Nanobody substitutions at the surface of a Bacillota transcriptional regulator

The target is a transcriptional regulator from Bacillota, possibly one domain of it: MYNRIKDLCEKKGLNGKEFGALLGLKKSPLTDWKNEKAKPTVEQVIAMCDIFATTAEYIIFGKECTELSKEENSIIMAYRKADPAIQQATKKLLDIPEITSQRVEGEELSSSRTG
The binder is a nanobody, numbered sequentially along the chain shown, and its starting sequence is: QVQLVESGGGLVQPGGSLRLSCAASGSISGINVMGWYRQAPGKQRELVAHIYSRLVGLYADSVKGRFTISRDNAKNTVYLQMNSLKPEDTAVYYCNEINLYDDPYSGGGSRLYYSWGQGTQVTVSS

The two are predicted to dock like this:
Amino acid sequence: MYNRIKDLCEKKGLNGKEFGALLGLKKSPLTDWKNEKAKPTVEQVIAMCDIFATTAEYIIFGKECTELSKEENSIIMAYRKADPAIQQATKKLLDIPEITSQRVEGEELSSSRTG
Amino acid sequence: QVQLVESGGGLVQPGGSLRLSCAASGSISGINVMGWYRQAPGKQRELVAHIYSRLVGLYADSVKGRFTISRDNAKNTVYLQMNSLKPEDTAVYYCNEINLYDDPYSGGGSRLYYSWGQGTQVTVSS
């Protein structure tokens, strides 16, 4: 966590004092976070998401995520709940190529006895 | 340049409530942090609260649980709800904004710019 926050500060050209000021602090919190004398609060993490235009998942876990629109999220959720036949038809309709996952059709192998 | 106009100050009894408003106008670019500071006579200006565009508030310990900062991004207005007011809350309250601009003329760094309102007096007295 600390190393990612430090890197984000460096990319913005913020010294610790300036970063502390953006969080409403009199002093830089970076030394205490580096030495594990304190941890960022949830509220501070949310504030850092705004300051650095990033996500809490990146700050906390180092995972990079692509944000999706509400419409895109709704499509994904509907796809996940759809029957395998509908999922396969949707992929064909959208001309989606095979991805590096374990399998093209997912769970359909046990039901493909027709051939 | 951002212009900040405060309102809502006044005289109130201990235990009372006030709501401060701050309207921001002008061009805003880069990171935008808004907040309230206060200055009592003979003291340095101190933080009361900051609010971020994701609507999270960060508070000074002396006001946690009593004050609530909020923000209407559509109106570009920040509010401070002050409850359970104490005489030690007596001060001039200043709205502020902190902007972090990428300045191409400063050699490739970002710069912090502070904007302040004119202040509004809050007096808590019997």
No laboratory measurement stands behind what follows: the structures are computed, and each effect is called from how a structure prediction model scores the interface.

The first candidate carries L55G, a substitution in the binder's CDR2. It brings a plain predicted gain and becomes the running best. Neither L55 nor G55 keeps a steady contact with the target, so the contacts do not explain the improvement. What changes chemically is the loss of a greasy side chain that had no partner on the target.

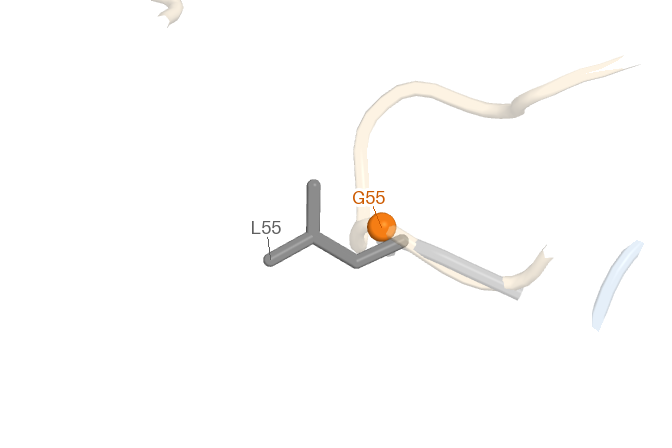
Close-up of L55G, with the old side chain gray and the new one orange; no target residue lies close enough to be drawn. Each close-up shows one of several predicted models, with close polar atoms joined by dashes; some don't hold up in repeat predictions, and the text doesn't count them.

The next candidate combines L58A in CDR2 with S110L/L112Y in CDR3. Predicted binding is far weaker, and the running best stays in place. In that design, L58 lies against target residues L23, E43 and Q44, the S110 side chain hydrogen-bonds to the backbone of K12, and L112 touches L14, E18 and L22. With all three replaced, the model settles on no reliable placement, so there are no new contacts to read. Loss of greasy contact at 58 and of a polar group at 110 may both matter, but the shares cannot be separated.

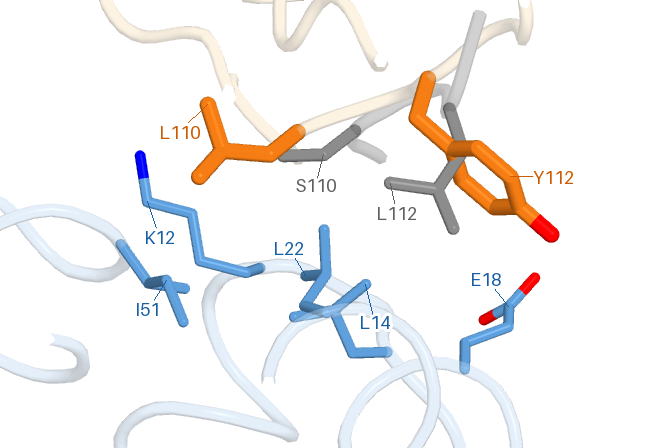
Close-up of S110L and L112Y laid onto the earlier design's pose, with target residues K12, L14, E18, L22 and I51.

R54F/V56L in CDR2 and L100R in CDR3 come together in the following candidate. This too is a large predicted loss, and it is not carried forward. In the running best, R54 forms a salt bridge with the target's D50, its backbone hydrogen-bonds to D50, and its side chain reaches the backbone of T54. V56 rests on E43 and I46, while L100 covers L14. The variant has no dependable pose. Phenylalanine cannot replace arginine's charge opposite D50, a likely part of the problem, though the trio does not show how large a part.

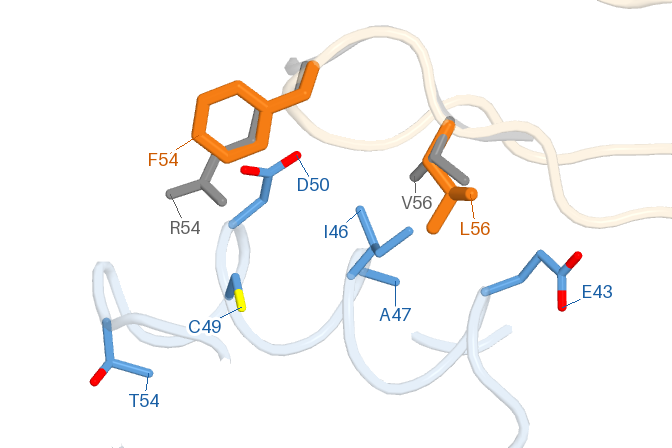
Close-up of R54F and V56L laid onto the earlier design's pose, with target residues E43, I46, A47, C49, D50 and T54.

Another candidate joins S53V/G57N in CDR2 with S110A in CDR3. It is predicted to destabilize the complex, so the running best is unchanged. S53 had bonded to the target's D50 through both backbone and side chain; V53 keeps only the backbone bond, as valine has no polar group to offer. Position 57 grazes E43 before and after. At 110, the side-chain bond to K12's backbone gives way to a backbone-to-backbone bond, with A110 resting against K12. Y52 also loses its contact with I51. The lost serine hydroxyls may contribute, but no single substitution can be blamed.

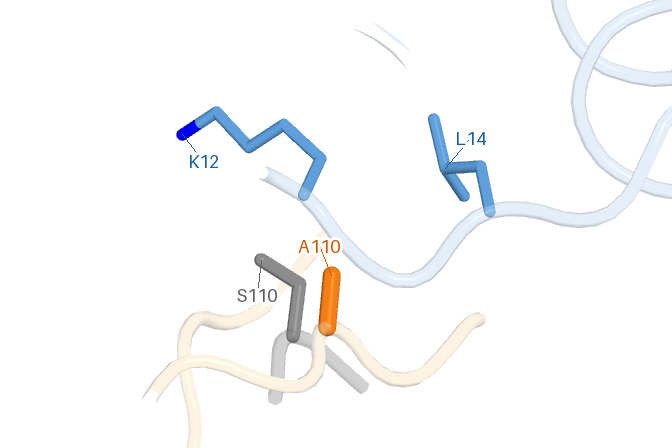
Close-up of S110A beside target residues K12 and L14.

I31Y, in CDR1, is tested alone. Predicted binding is stronger, and the substitution is carried forward. I31 had only a greasy contact with the target's I51. Y31 keeps that contact, adds one with D50 and hydrogen-bonds to D50. Elsewhere, the binder's Q44 gains a hydrogen bond to K26, while L58 loses its contact with L23. Tyrosine probably suits this spot because it pairs an aromatic surface for I51 with a hydroxyl for the acidic D50.

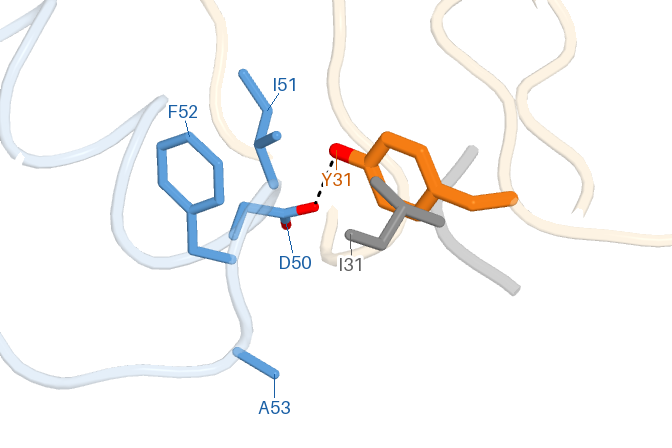
Close-up of I31Y, with target residues D50, I51, F52 and A53.

L112Y now returns by itself, in CDR3. It causes a large predicted loss, and L112 is retained. The leucine sits against the target's E18 and L22; the tyrosine still meets E18 but trades L22 for L14. Y31 loses its hydrogen bond and contact with D50, and Q44 loses its bond to K26. New contacts from R54 to I46 and C49, and from V56 to E43, do not compensate. The larger, more polar side chain seems a poor match for the place beside L22.

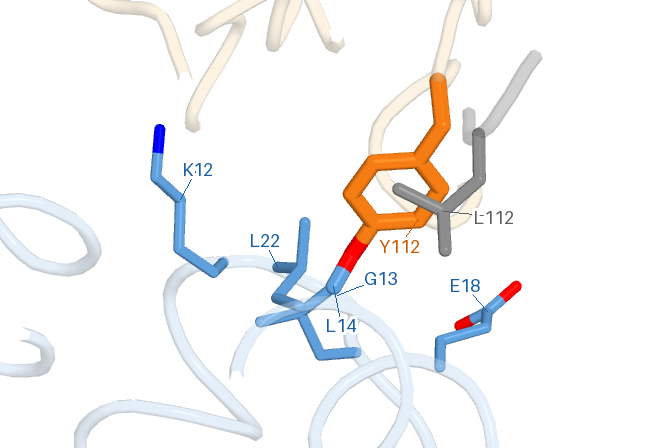
Close-up of L112Y, with target residues K12, G13, L14, E18 and L22.

The next substitution is Y52W, in CDR2. Predicted binding is much weaker, and the running best remains as it was. Y52 hydrogen-bonds through its side chain to the backbone of the target's L22 and lies against A47, D50 and I51. With tryptophan the model finds no trustworthy pose, so the replacement's contacts cannot be judged. Its greater bulk may be hard to fit where tyrosine sits.

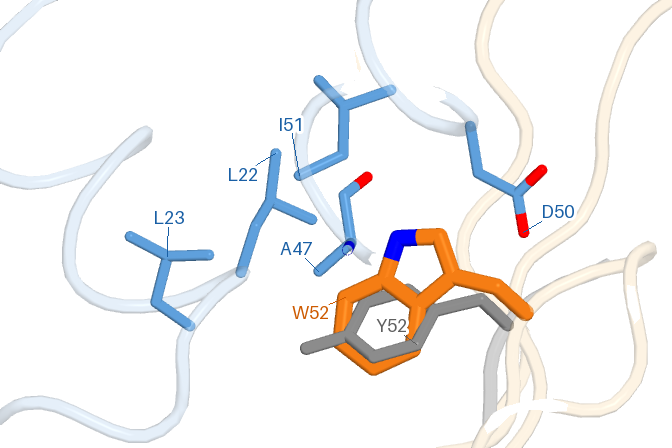
Close-up of Y52W, with target residues L22, L23, A47, D50 and I51.

L112R places a charged side chain at the CDR3 position just discussed. The complex is predicted to be less stable, and the substitution is dropped. R112 gives up E18 and L22, touches L14 and hydrogen-bonds to the backbone of K12, whose own positive charge is nearby. The whole pose shifts: Y31 leaves D50 for K12, K81 and the backbone of I51, and Q44 loses its bond to K26. Placing like charges close together, in exchange for greasy contact, is a plausible cause.

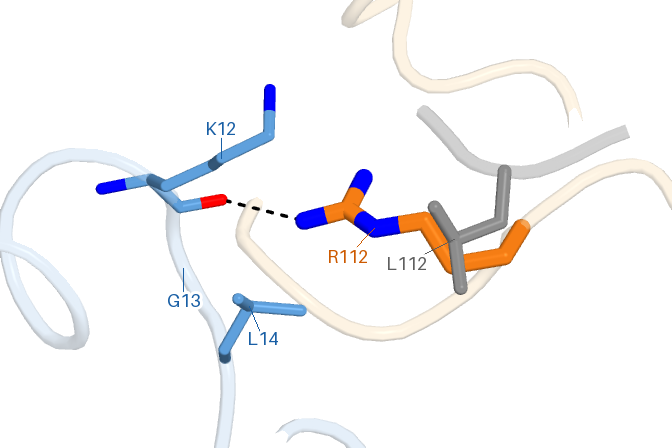
Close-up of L112R, with the old binder laid onto the new pose and target residues K12, G13 and L14.

Y31F, in CDR1, removes little more than a hydroxyl. The result is a predicted loss, and Y31 stays. F31 still lies against the target's D50 and I51, but the hydrogen bond to D50 is gone. Q44 also loses its bond to K26, while L58 regains L23. With the aromatic contacts preserved, the missing polar group is the likeliest explanation.

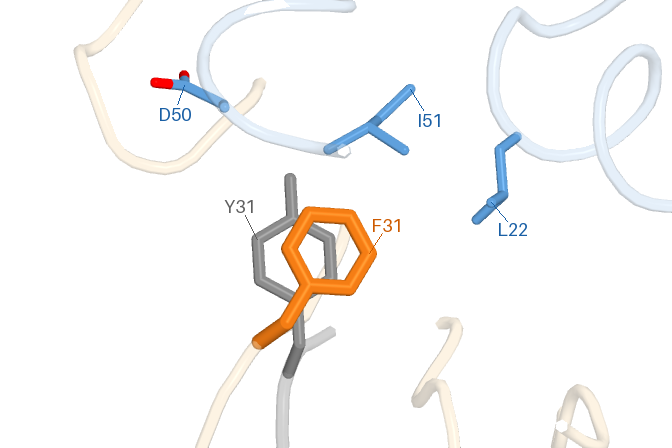
Close-up of Y31F, with target residues L22, D50 and I51.

At position 52 in CDR2, Y52L swaps the aromatic ring for a smaller greasy side chain. Predicted binding is weaker, and the running best holds. L52 still touches the target's A47 and D50 but loses I51 and the hydrogen bond to L22's backbone. Neighbors suffer as well: H50 loses its bond to that same backbone, and S53 loses both of its bonds to D50. V56 gains D50, and L58 gains L23 and A47. Leucine offers greasy surface but no polar group, which probably costs more than the new contacts return.

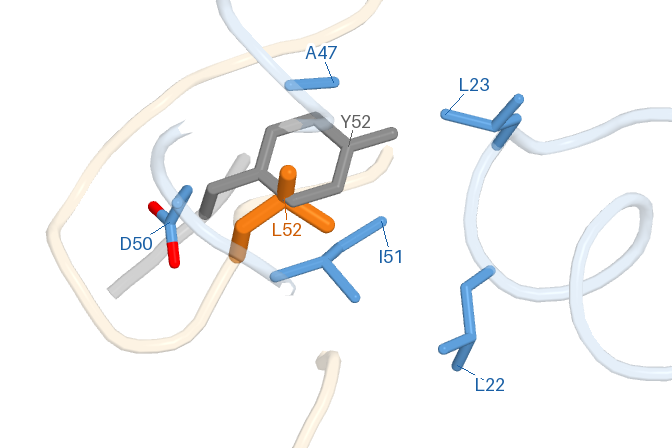
Close-up of Y52L, with target residues L22, L23, A47, D50 and I51.

Y52F keeps the ring and removes the hydroxyl. It, too, is predicted to destabilize the complex and is not adopted. F52 retains A47, D50 and I51 on the target, yet the bond to the backbone of L22 disappears. The pose shifts, with Y31 losing its hydrogen bond to D50 and its contact with I51, and Q44 its bond to K26. V56 gains E43 and A47, and L58 gains L23. The hydroxyl therefore appears to matter in addition to the ring.

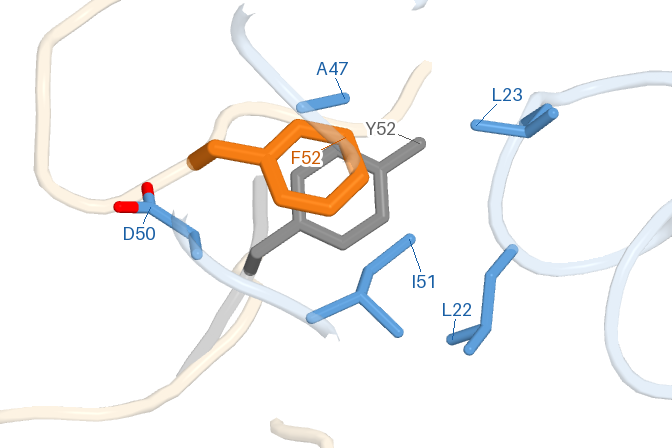
Close-up of Y52F, with target residues L22, L23, A47, D50 and I51.

Y31P returns to CDR1. This brings a predicted loss, leaving the running best unchanged. P31 only brushes the target's D50; the hydrogen bond to D50 and the contact with I51 are both gone, as is Q44's bond to K26. V56 gains E43 and L58 gains L23. Proline is small and has neither aromatic ring nor hydroxyl, so it can supply little of what tyrosine did.

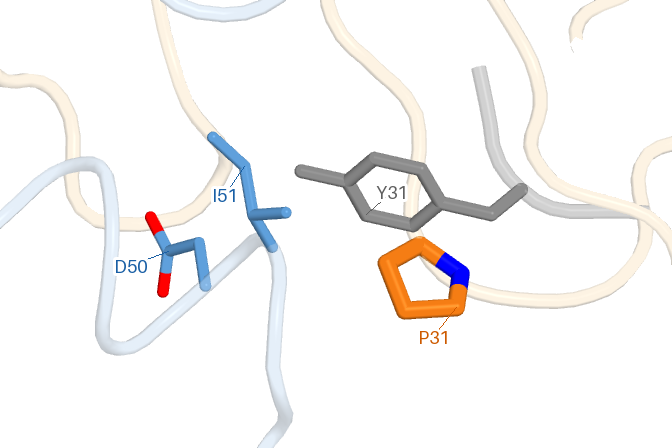
Close-up of Y31P, with target residues D50 and I51.

Y52L/V56L in CDR2 and I98L in CDR3 make up the next candidate. Predicted binding falls sharply, and none of the three is kept. Y52 has the contacts already described, V56 touches the target's I46, and I98 touches L22. No credible pose emerges for the variant. Y52L alone gave a smaller loss, so the other two substitutions seem to add to the damage, singly or together. Both keep a greasy character, which suggests that shape matters too.

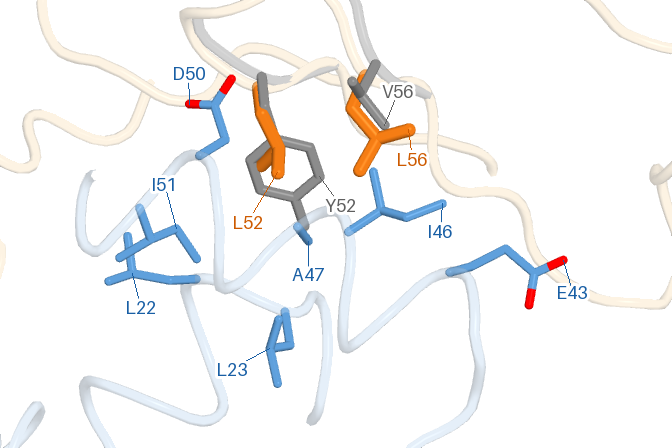
Close-up of Y52L and V56L laid onto the earlier design's pose, with target residues L22, L23, E43, I46, A47, D50 and I51.

Y52T leaves a hydroxyl at position 52 but takes away the ring. The predicted loss is large, and Y52 is retained. The model gives no reliable pose, so the fate of the bond to L22's backbone and of the contacts with A47, D50 and I51 is unknown. Threonine is much smaller than tyrosine, and a hydroxyl without the aromatic surface is probably not enough.

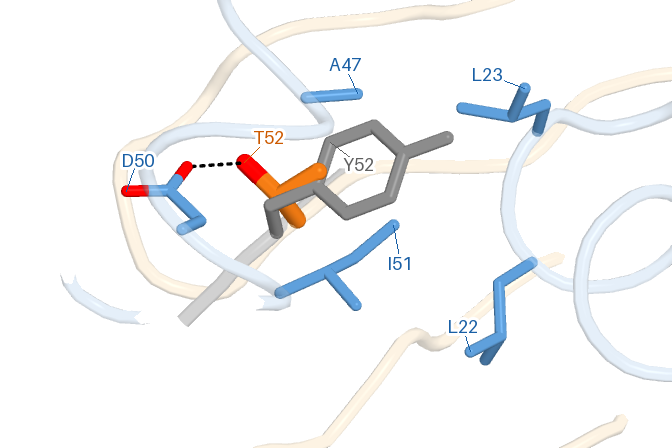
Close-up of Y52T, with target residues L22, L23, A47, D50 and I51.

V56A in CDR2 is combined with P104Y/Y114W in CDR3. The trio is predicted to stabilize the complex and becomes the running best. A56 keeps the target's I46, adds contact with D50 and hydrogen-bonds to D50 through its backbone. Position 104 has no steady contact before or after, and W114 stays against A21 as Y114 did. R54 gains a side-chain bond to D50's backbone and contact with A53, and Y31 gains a bond to I51's backbone; S53 loses its side-chain bond to D50, and L58 loses E43. The smaller alanine may let CDR2 sit closer to D50, but the gain belongs to the set.

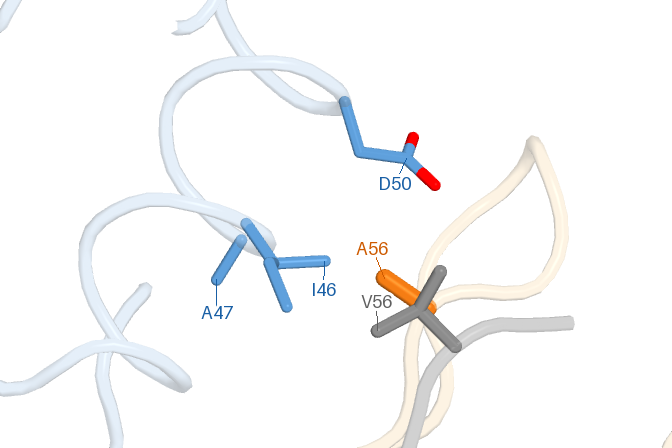
Close-up of V56A, with target residues I46, A47 and D50.

This last candidate is the overall best, with a large predicted gain over the starting design. It carries I31Y, L55G, V56A, P104Y and Y114W: QVQLVESGGGLVQPGGSLRLSCAASGSISGYNVMGWYRQAPGKQRELVAHIYSRGAGLYADSVKGRFTISRDNAKNTVYLQMNSLKPEDTAVYYCNEINLYDDYYSGGGSRLYWSWGQGTQVTVSS

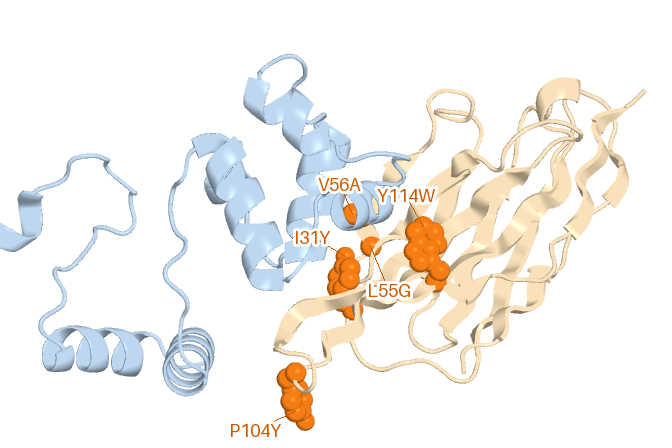
The whole final complex, with the target pale blue, the binder pale orange and the side chains that differ from the start shown as orange spheres.

For this target, the predictions favor a binder that gathers polar groups around D50 and sets greasy side chains against the neighboring helices. Position 31 favors tyrosine, whose ring and hydroxyl both seem useful; phenylalanine and proline fall short. Position 52 also favors tyrosine, since leucine, phenylalanine, threonine and tryptophan all lose. Position 112 favors leucine beside E18 and L22, and both tyrosine and arginine are unfavorable there. R54 is worth keeping for its salt bridge with D50, though its replacement was tried only in company. The same doubt covers L58, L100, S53 and S110, whose present contacts argue for greasy side chains at the first two and small polar ones at the others. At 56, alanine appears in a gain and leucine only in losses, always alongside other substitutions, so a small residue is a reasonable but unproven preference. Glycine is favored at 55 for reasons the contacts do not reveal. The main things to avoid are bulk or charge at 112, and loss of either the ring or the hydroxyl at 31 and 52.